Engineer: The target is a bacterial nucleotidyltransferase domain-containing protein.

Target sequence: MRDIDPELLNEAVRRIVQAMEPEQILLFGSRVWGQPTADSDIDLLIALNDASNQPTYRRAREAYRSLRGLALPIEIVVRTRNELMRAAQNSHSFERQALEHGQRLHG

Starting binder sequence: MENIIYFDAYLKDLGLRIKVRIDRKKRRLDVELYKKGKLIGHENVKLSKKAIIKAFRILESEDYEIDAIKEENELDIGLRKGDNFAFFFVPLN

Predicted starting complex, target first:
């Protein structure tokens, strides 16, 4: 079930931190509370300070660019703190699940 | 139910044409960049499961948006439709 090369995951975290200076990076989704296969995506939630005012598209682009060439099936969601807290008001949101049950990789 | 999708787009601001082939089963994307009919860049990228799904949804629509940012040694190509994004990074020769 844990078929992720830890050195590659650590490298992904390092690149995101260097590029975006996030408050947190959380692993969520099937690799935390699901039934992952070796081919399952690695879902990362990147939490930014509320001073970030870039549109969602540009924040996502920055995160994916930092990971180019890395041989992991990483999927990125980027939220500011306020966006994350608002989404977490829905008890079924993935943001709520990530905050409550996610694995913290940074912050 | 197609496993392979092609698209061809002209990036007016950069004077470039892109040709993309996406293989759903292999989760591979091939990008070719042309300037004045000459191939100037090529990349083959493995996509995550969610990335391939998003790419197909975007490309099956007729009103998706495409843009590019030229970096020093690469072209950063973005596709978007609503909340779906796909990004491709192609080295320049």
């Amino acid at each position: 079930m844990r078929d992720i090369d830890p050195e590659l995951l650590n490298e992904a975290v390092r690149r995101i931190v260097q590029a975006m200076e996030p408050e947190q990076i959380l692993l969520f989704g099937s690799r935390v509370w699901g039934q992952p296969t070796a081919d399952s995506d690695i879902d990362l939630l990147i939490a930014l300070n509320d001073a970030s005012n870039q549109p969602t598209y540009r924040r996502a682009r920055e995160a994916y660019r930092s990971l180019r060439g890395l041989a992991l099936p990483i999927e990125i969601v980027v939220r500011t703190r306020n966006e994350l807290m608002r989404a977490a008001q829905n008890s079924h949101s993935f943001e709520r699940q990530a905050l409550e049950h996610g694995q913290r990789l940074h912050g | 139910m197609e496993n392979i999708i092609y698209f061809d787009a002209y990036l007016k601001d950069l004077g470039l044409r892109i040709k993309v082939r996406i293989d759903r089963k292999k989760r591979r994307l091939d990008v070719e960049l042309y300037k004045k009919g000459k191939l100037i860049g090529h990349e083959n990228v493995k996509l995550s499961k969610k990335a391939i799904i998003k790419a197909f949804r975007i490309l099956e629509s007729e009103d998706y948006e495409i843009d590019a940012i030229k970096e020093e040694n690469e072209l950063d190509i973005g596709l978007r439709k609503g909340d779906n994004f796909a990004f491709f990074f192609v080295p320049l020769n």

Analyst: All structures and binding outcomes here are computed predictions, not measurements.

Engineer: What does K50A do in the binder's first helix?

Analyst: Computed binding is about the same, so the starting sequence remains the working design. Alanine gives up the salt bridge to target D43 and packing against D41, but keeps the backbone hydrogen bond to D41. It still touches target E75, though binder S48 stops packing there. The lysine's charge appears dispensable.

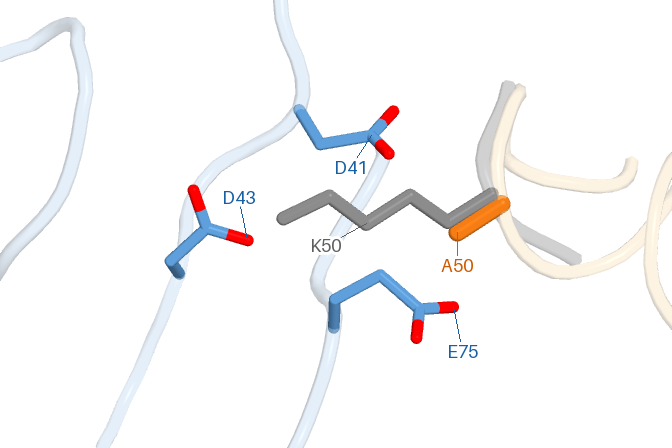
K50A, with the old side chain in gray, the new one in orange, and target D41, D43 and E75 in blue. Here and below, any dashes link polar atoms that lie close in one sampled model; the description keeps to bonds found in a majority of the models.

Engineer: And D8N, in the first strand?

Analyst: The predicted effect is neutral, and the mutation is not kept. Neither side chain makes lasting contact with the target.

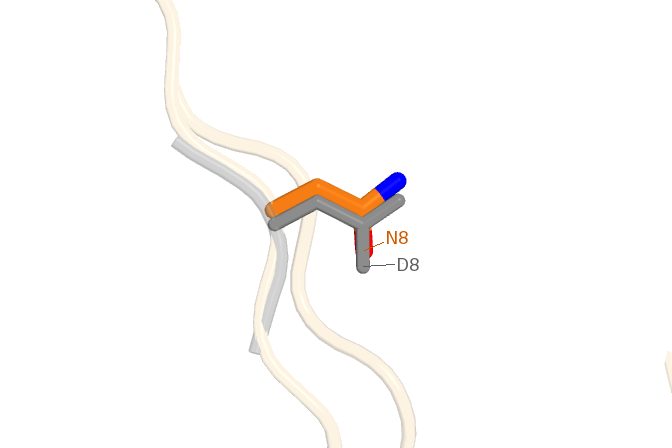
D8N, with no target residue near enough to show.

Engineer: What about D76K together with F89A?

Analyst: The pair is predicted to impair binding severely. In the working design, D76 on strand 6 forms a salt bridge with target R61, and F89 on strand 7 lies against target Y64, R65 and R68. The mutant cannot be placed reliably. Charge repulsion and lost aromatic packing are both plausible causes.

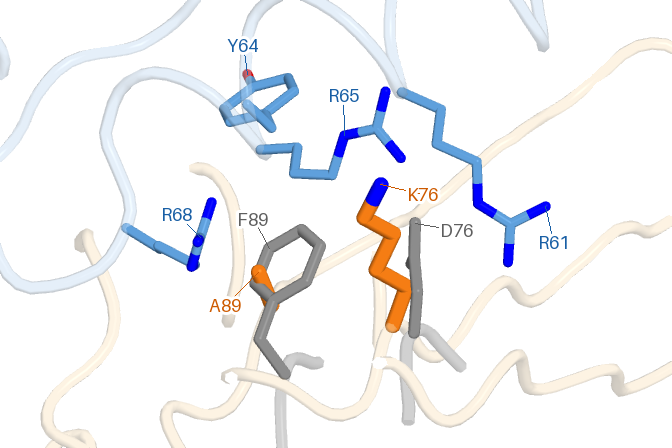
D76K and F89A overlaid on the earlier design's pose, with target R61, Y64, R65 and R68.

Engineer: How does K50N with E74Q fare?

Analyst: Computed binding goes down, and the mutant's position on the target is uncertain. The neutral amides cannot reproduce the salt bridges from binder K50 to target D43 and from binder E74, on strand 6, to target R68. Since K50A is tolerated, I suspect E74Q or the asparagine itself, but neither is isolated.

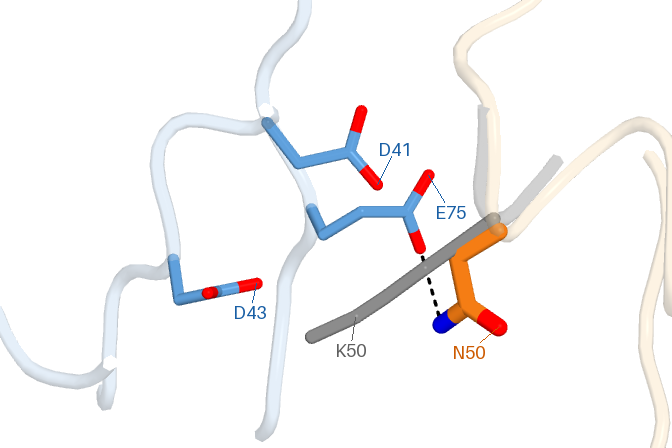
K50N with target D41, D43 and E75.

Engineer: What happens with I69V, on strand 5?

Analyst: Predicted binding hardly moves, and I69 stays. Isoleucine rests against target R61, while the shorter valine only grazes it, suggesting that this packing contributes little.

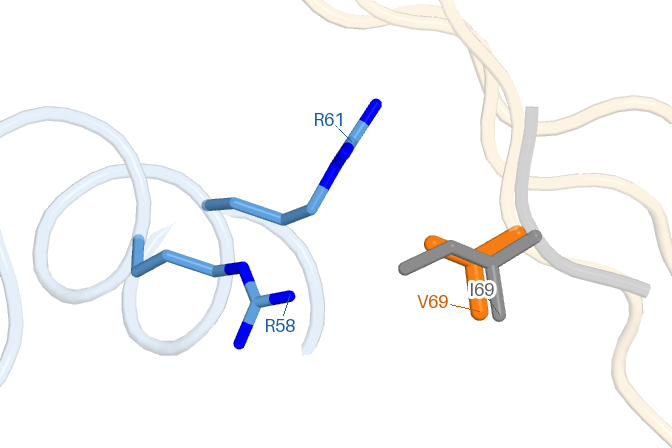
I69V with target R58 and R61.

Engineer: And K50D combined with D76E?

Analyst: This mutant is predicted to bind far more weakly, with no dependable binding geometry. Aspartate at 50 would bring a negative charge beside target D41, D43 and E75, while the longer glutamate at 76 might disturb the fit around target R61. Either could contribute.

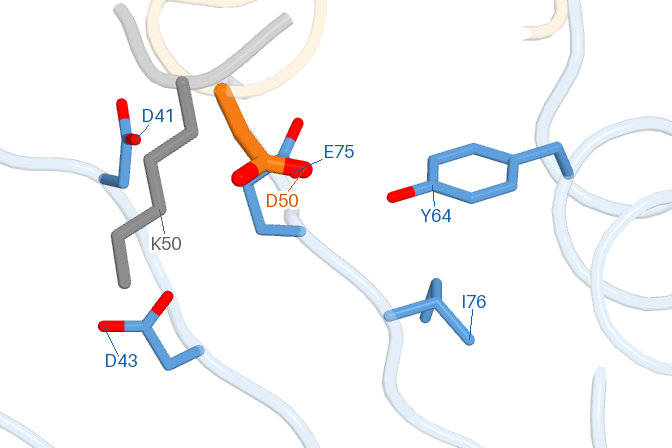
K50D overlaid on the earlier design's pose, with target D41, D43, Y64, E75 and I76.

Engineer: What does R27K do on strand 3?

Analyst: Computed binding holds level, so R27 remains. Lysine loses the arginine's salt bridge to target D39, and binder K49 stops packing against that aspartate. These contacts seem to be peripheral.

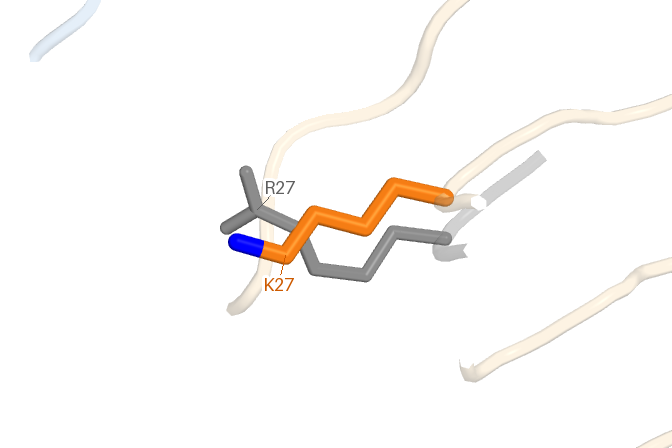
R27K, with the old binder overlaid on the new pose and no target residue near enough to show.

Engineer: How about I77V plus F87L?

Analyst: The predicted effect is strongly negative. Binder F87, on strand 7, sits against Y57, A60, R61 and Y64 of a target helix, whereas I77 on strand 6 only brushes R61. Losing the ring is the likelier cause, but the mutations come together and the mutant's placement is unreliable.

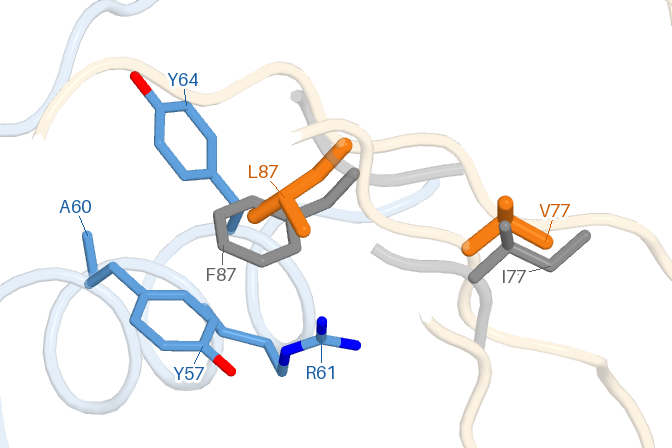
F87L and I77V with target Y57, A60, R61 and Y64.

Engineer: And F87Y alone?

Analyst: Computed binding drops sharply, so F87 stays. No trustworthy arrangement emerges to show the new contacts. Tyrosine adds only a hydroxyl, so I infer that the patch around target A60 has no room, or no hydrogen-bonding partner, for it.

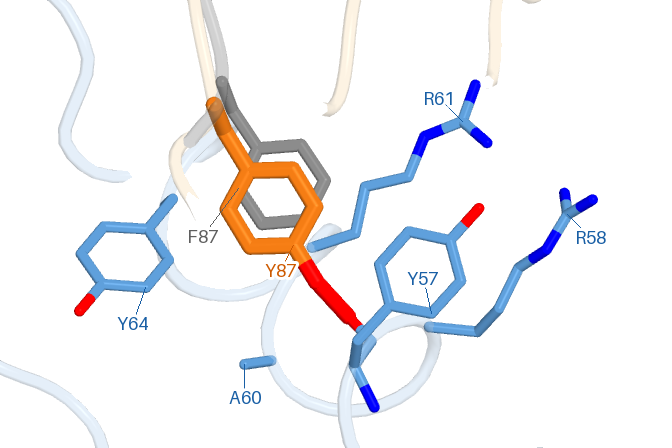
F87Y with target Y57, R58, A60, R61 and Y64.

Engineer: What about E71H, on strand 5?

Analyst: It is predicted to improve binding, and it enters the working design. Glutamate forms a salt bridge with target R65, whereas histidine both hydrogen bonds to that arginine and packs against it. A flat, polar ring may suit this spot better than charge alone.

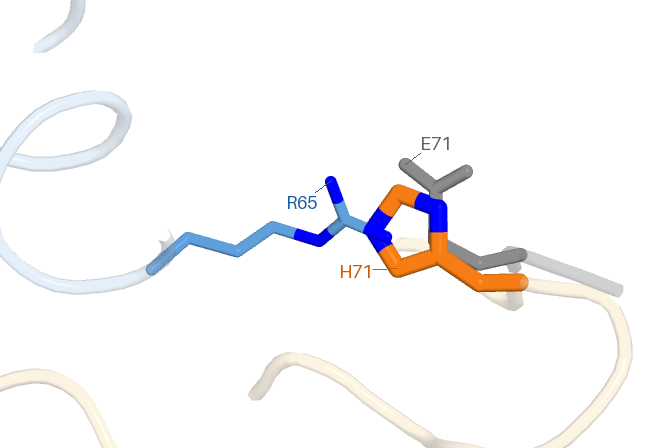
E71H with target R65.

Engineer: How does R80Y on strand 6 compare with that design?

Analyst: The modelled interface deteriorates greatly. Like arginine, tyrosine leans on target Y57, and it adds a hydrogen bond to target R61. However, Y57 loses its hydrogen bond from binder D67 and its packing with binder F87. The rigid ring seems to gain one contact at its neighbours' expense.

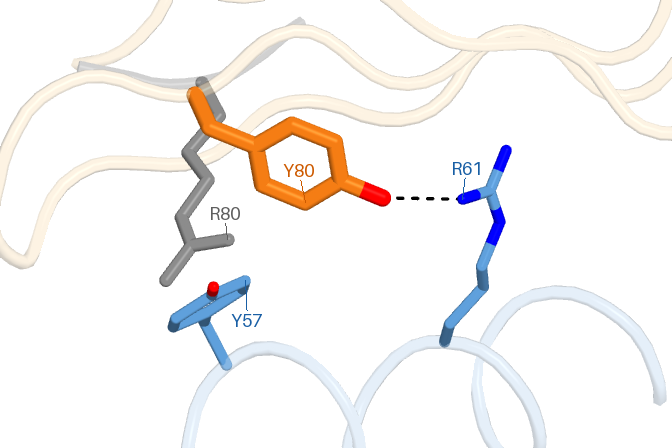
R80Y with target Y57 and R61.

Engineer: What does D76E do by itself?

Analyst: It is predicted to impair binding, so D76 stays. Glutamate keeps the packing and salt bridge with target R61 and also reaches R65, but the backbone hydrogen bond to R61 disappears. Target R65 also loses a hydrogen bond from binder H71 and a salt bridge from binder E74. The extra length apparently upsets the network around both arginines.

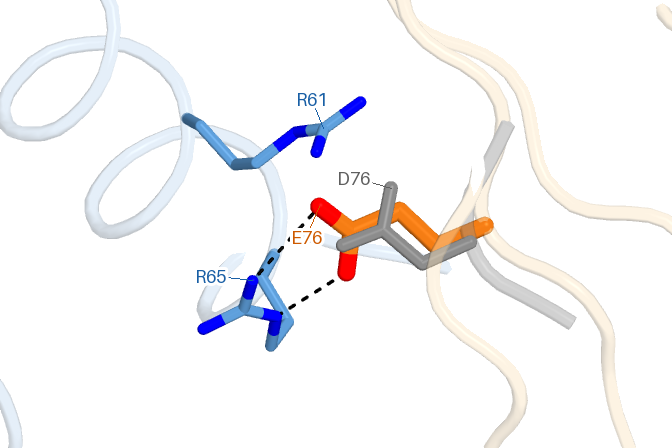
D76E with target R61 and R65.

Engineer: And D76E alongside R80K?

Analyst: Computed binding again falls below that of the working design. Glutamate rearranges the same contacts, and binder F89 also comes away from target Y64. Lysine preserves the packing against target Y57 but does not compensate.

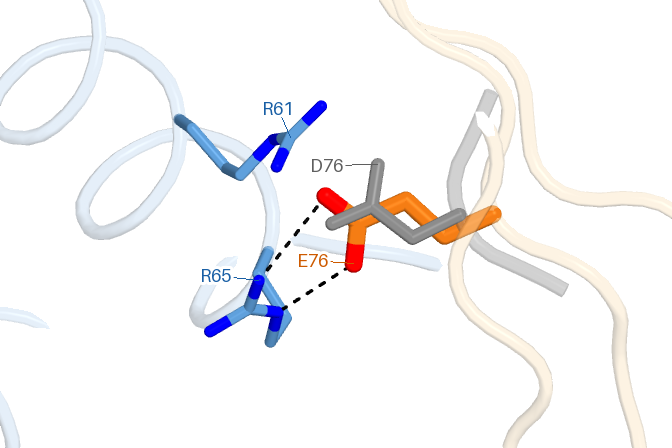
D76E in the double mutant, with target R61 and R65.

Engineer: What comes of K49S with D67L?

Analyst: The pair is predicted to bind much more weakly. Serine, in the first helix, keeps the backbone hydrogen bond to target D41 but loses packing against D39. On strand 5, leucine trades a hydrogen bond to target Y57 and a salt bridge to R61 for packing against Y57 and a backbone hydrogen bond to R61. Binder D76 loses its own backbone bond to R61, and binder S48 its packing with target E75. Removing an acid beside R61 is a plausible cause, though not separable from K49S.

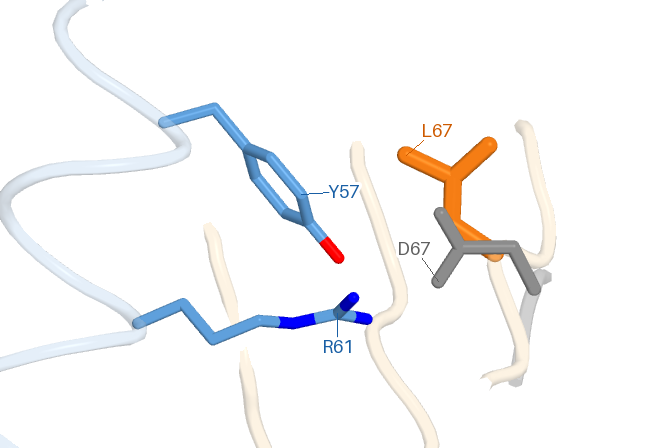
D67L with target Y57 and R61.

Engineer: What about A51S with R80K?

Analyst: Computed binding goes up, and both mutations join E71H in the working design. In the first helix, alanine scarcely reaches target E75, while serine hydrogen bonds to it through both backbone and side chain, although binder S48 stops packing there. Lysine, like arginine, rests on target Y57. The new bonds are an appealing explanation, but neither mutation is tested alone.

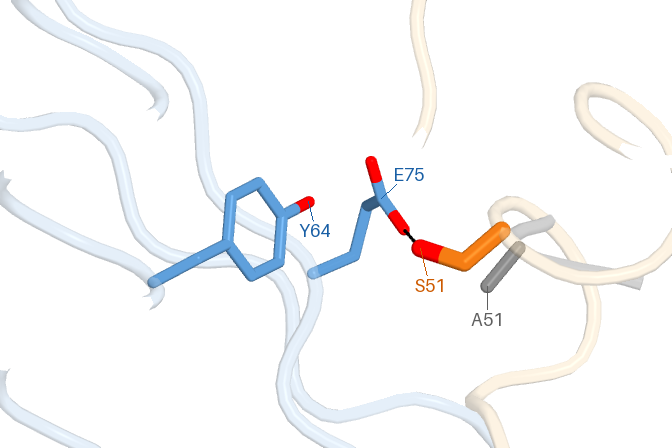
A51S with target Y64 and E75.

Engineer: And K36D, in a binder loop?

Analyst: Predicted binding is essentially unchanged, and K36 stays. Neither residue holds a contact with the target, which may be why the charge reversal is tolerated.

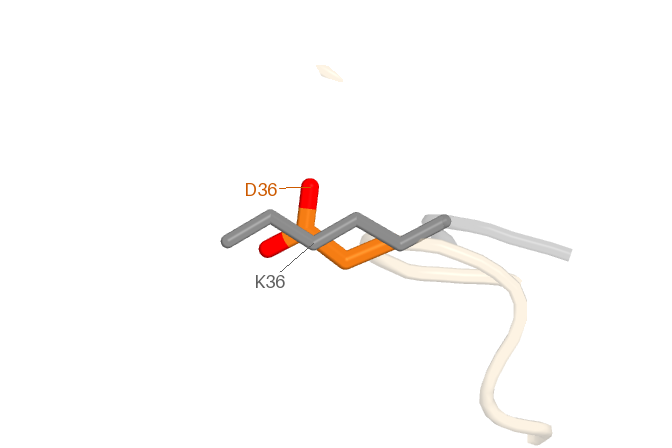
K36D, with no target residue near enough to show.

Engineer: What does K49N do?

Analyst: The predicted effect is negligible, so it is not carried forward. Asparagine keeps the packing and backbone hydrogen bond with target D41, and adds hydrogen bonds to D41 and the backbone of D39. Packing against D39 is lost, as is binder R27's bond to that backbone. The gains and losses may cancel.

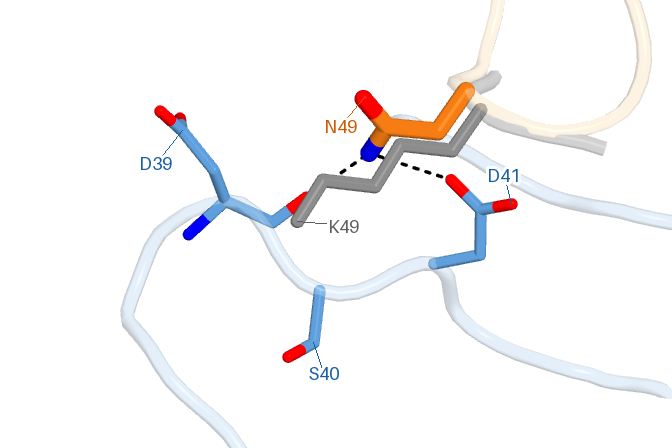
K49N with target D39, S40 and D41.

Engineer: How about I5E, in the first strand?

Analyst: This mutant is predicted to bind more tightly and becomes the working design. Neither residue at position 5 stays in touch with the target. Elsewhere, binder D67 gains packing against target Y57, and binder R27 loses its hydrogen bond to the backbone of target D39. These contacts do not clearly explain the gain.

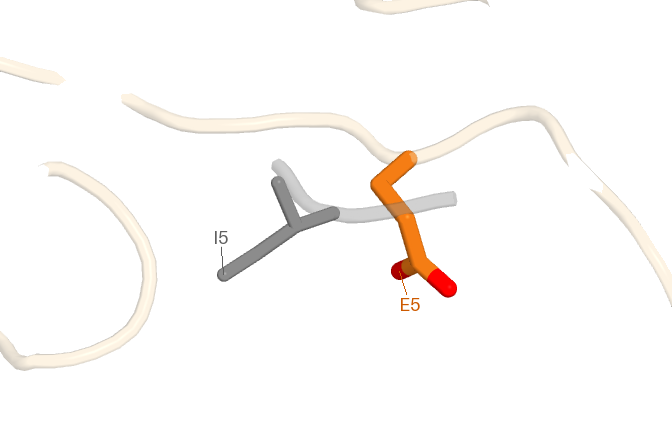
I5E, with no target residue near enough to show.

Engineer: Which design is best overall?

Analyst: The one carrying I5E, A51S, E71H and R80K. It is predicted to bind far more tightly than the start, and its interface is modelled with confidence.

Final sequence: MENIEYFDAYLKDLGLRIKVRIDRKKRRLDVELYKKGKLIGHENVKLSKKSIIKAFRILESEDYEIDAIKHENELDIGLKKGDNFAFFFVPLN

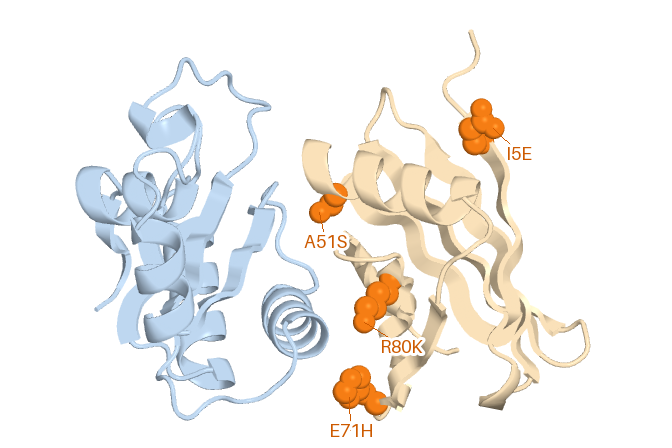
The final complex, with the target in pale blue, the binder in pale orange and the side chains that differ from the start as orange spheres.

Engineer: So what does this target want from a binder?

Analyst: The predictions favor an aromatic face, made of binder F85, F87 and F89, against the target surface from T56 to R68. The evidence is clearest for phenylalanine at 87; F89 changes only in a pair, and F85 is untested. Around that face, they favor short acids at binder 67 and 76 for target R61, histidine at 71 against target R65, and probably an acid at 74 for target R68. Binder position 80 suits a flexible lysine or arginine beside target Y57.

At the target's acidic patch, the favored design bonds to D41 through the backbone of binder 49 and 50, and meets E75 with binder S48, S51 and K54. Binder positions 27, 49, 50 and 69 each tolerate some change, and glutamate at 5 is favored for unclear reasons.

The predictions argue against tyrosine at 80 or 87 and against lengthening D76. Less directly, the paired mutations caution against shrinking F87 or F89, removing the acids beside target R61, or placing an acid at binder 50.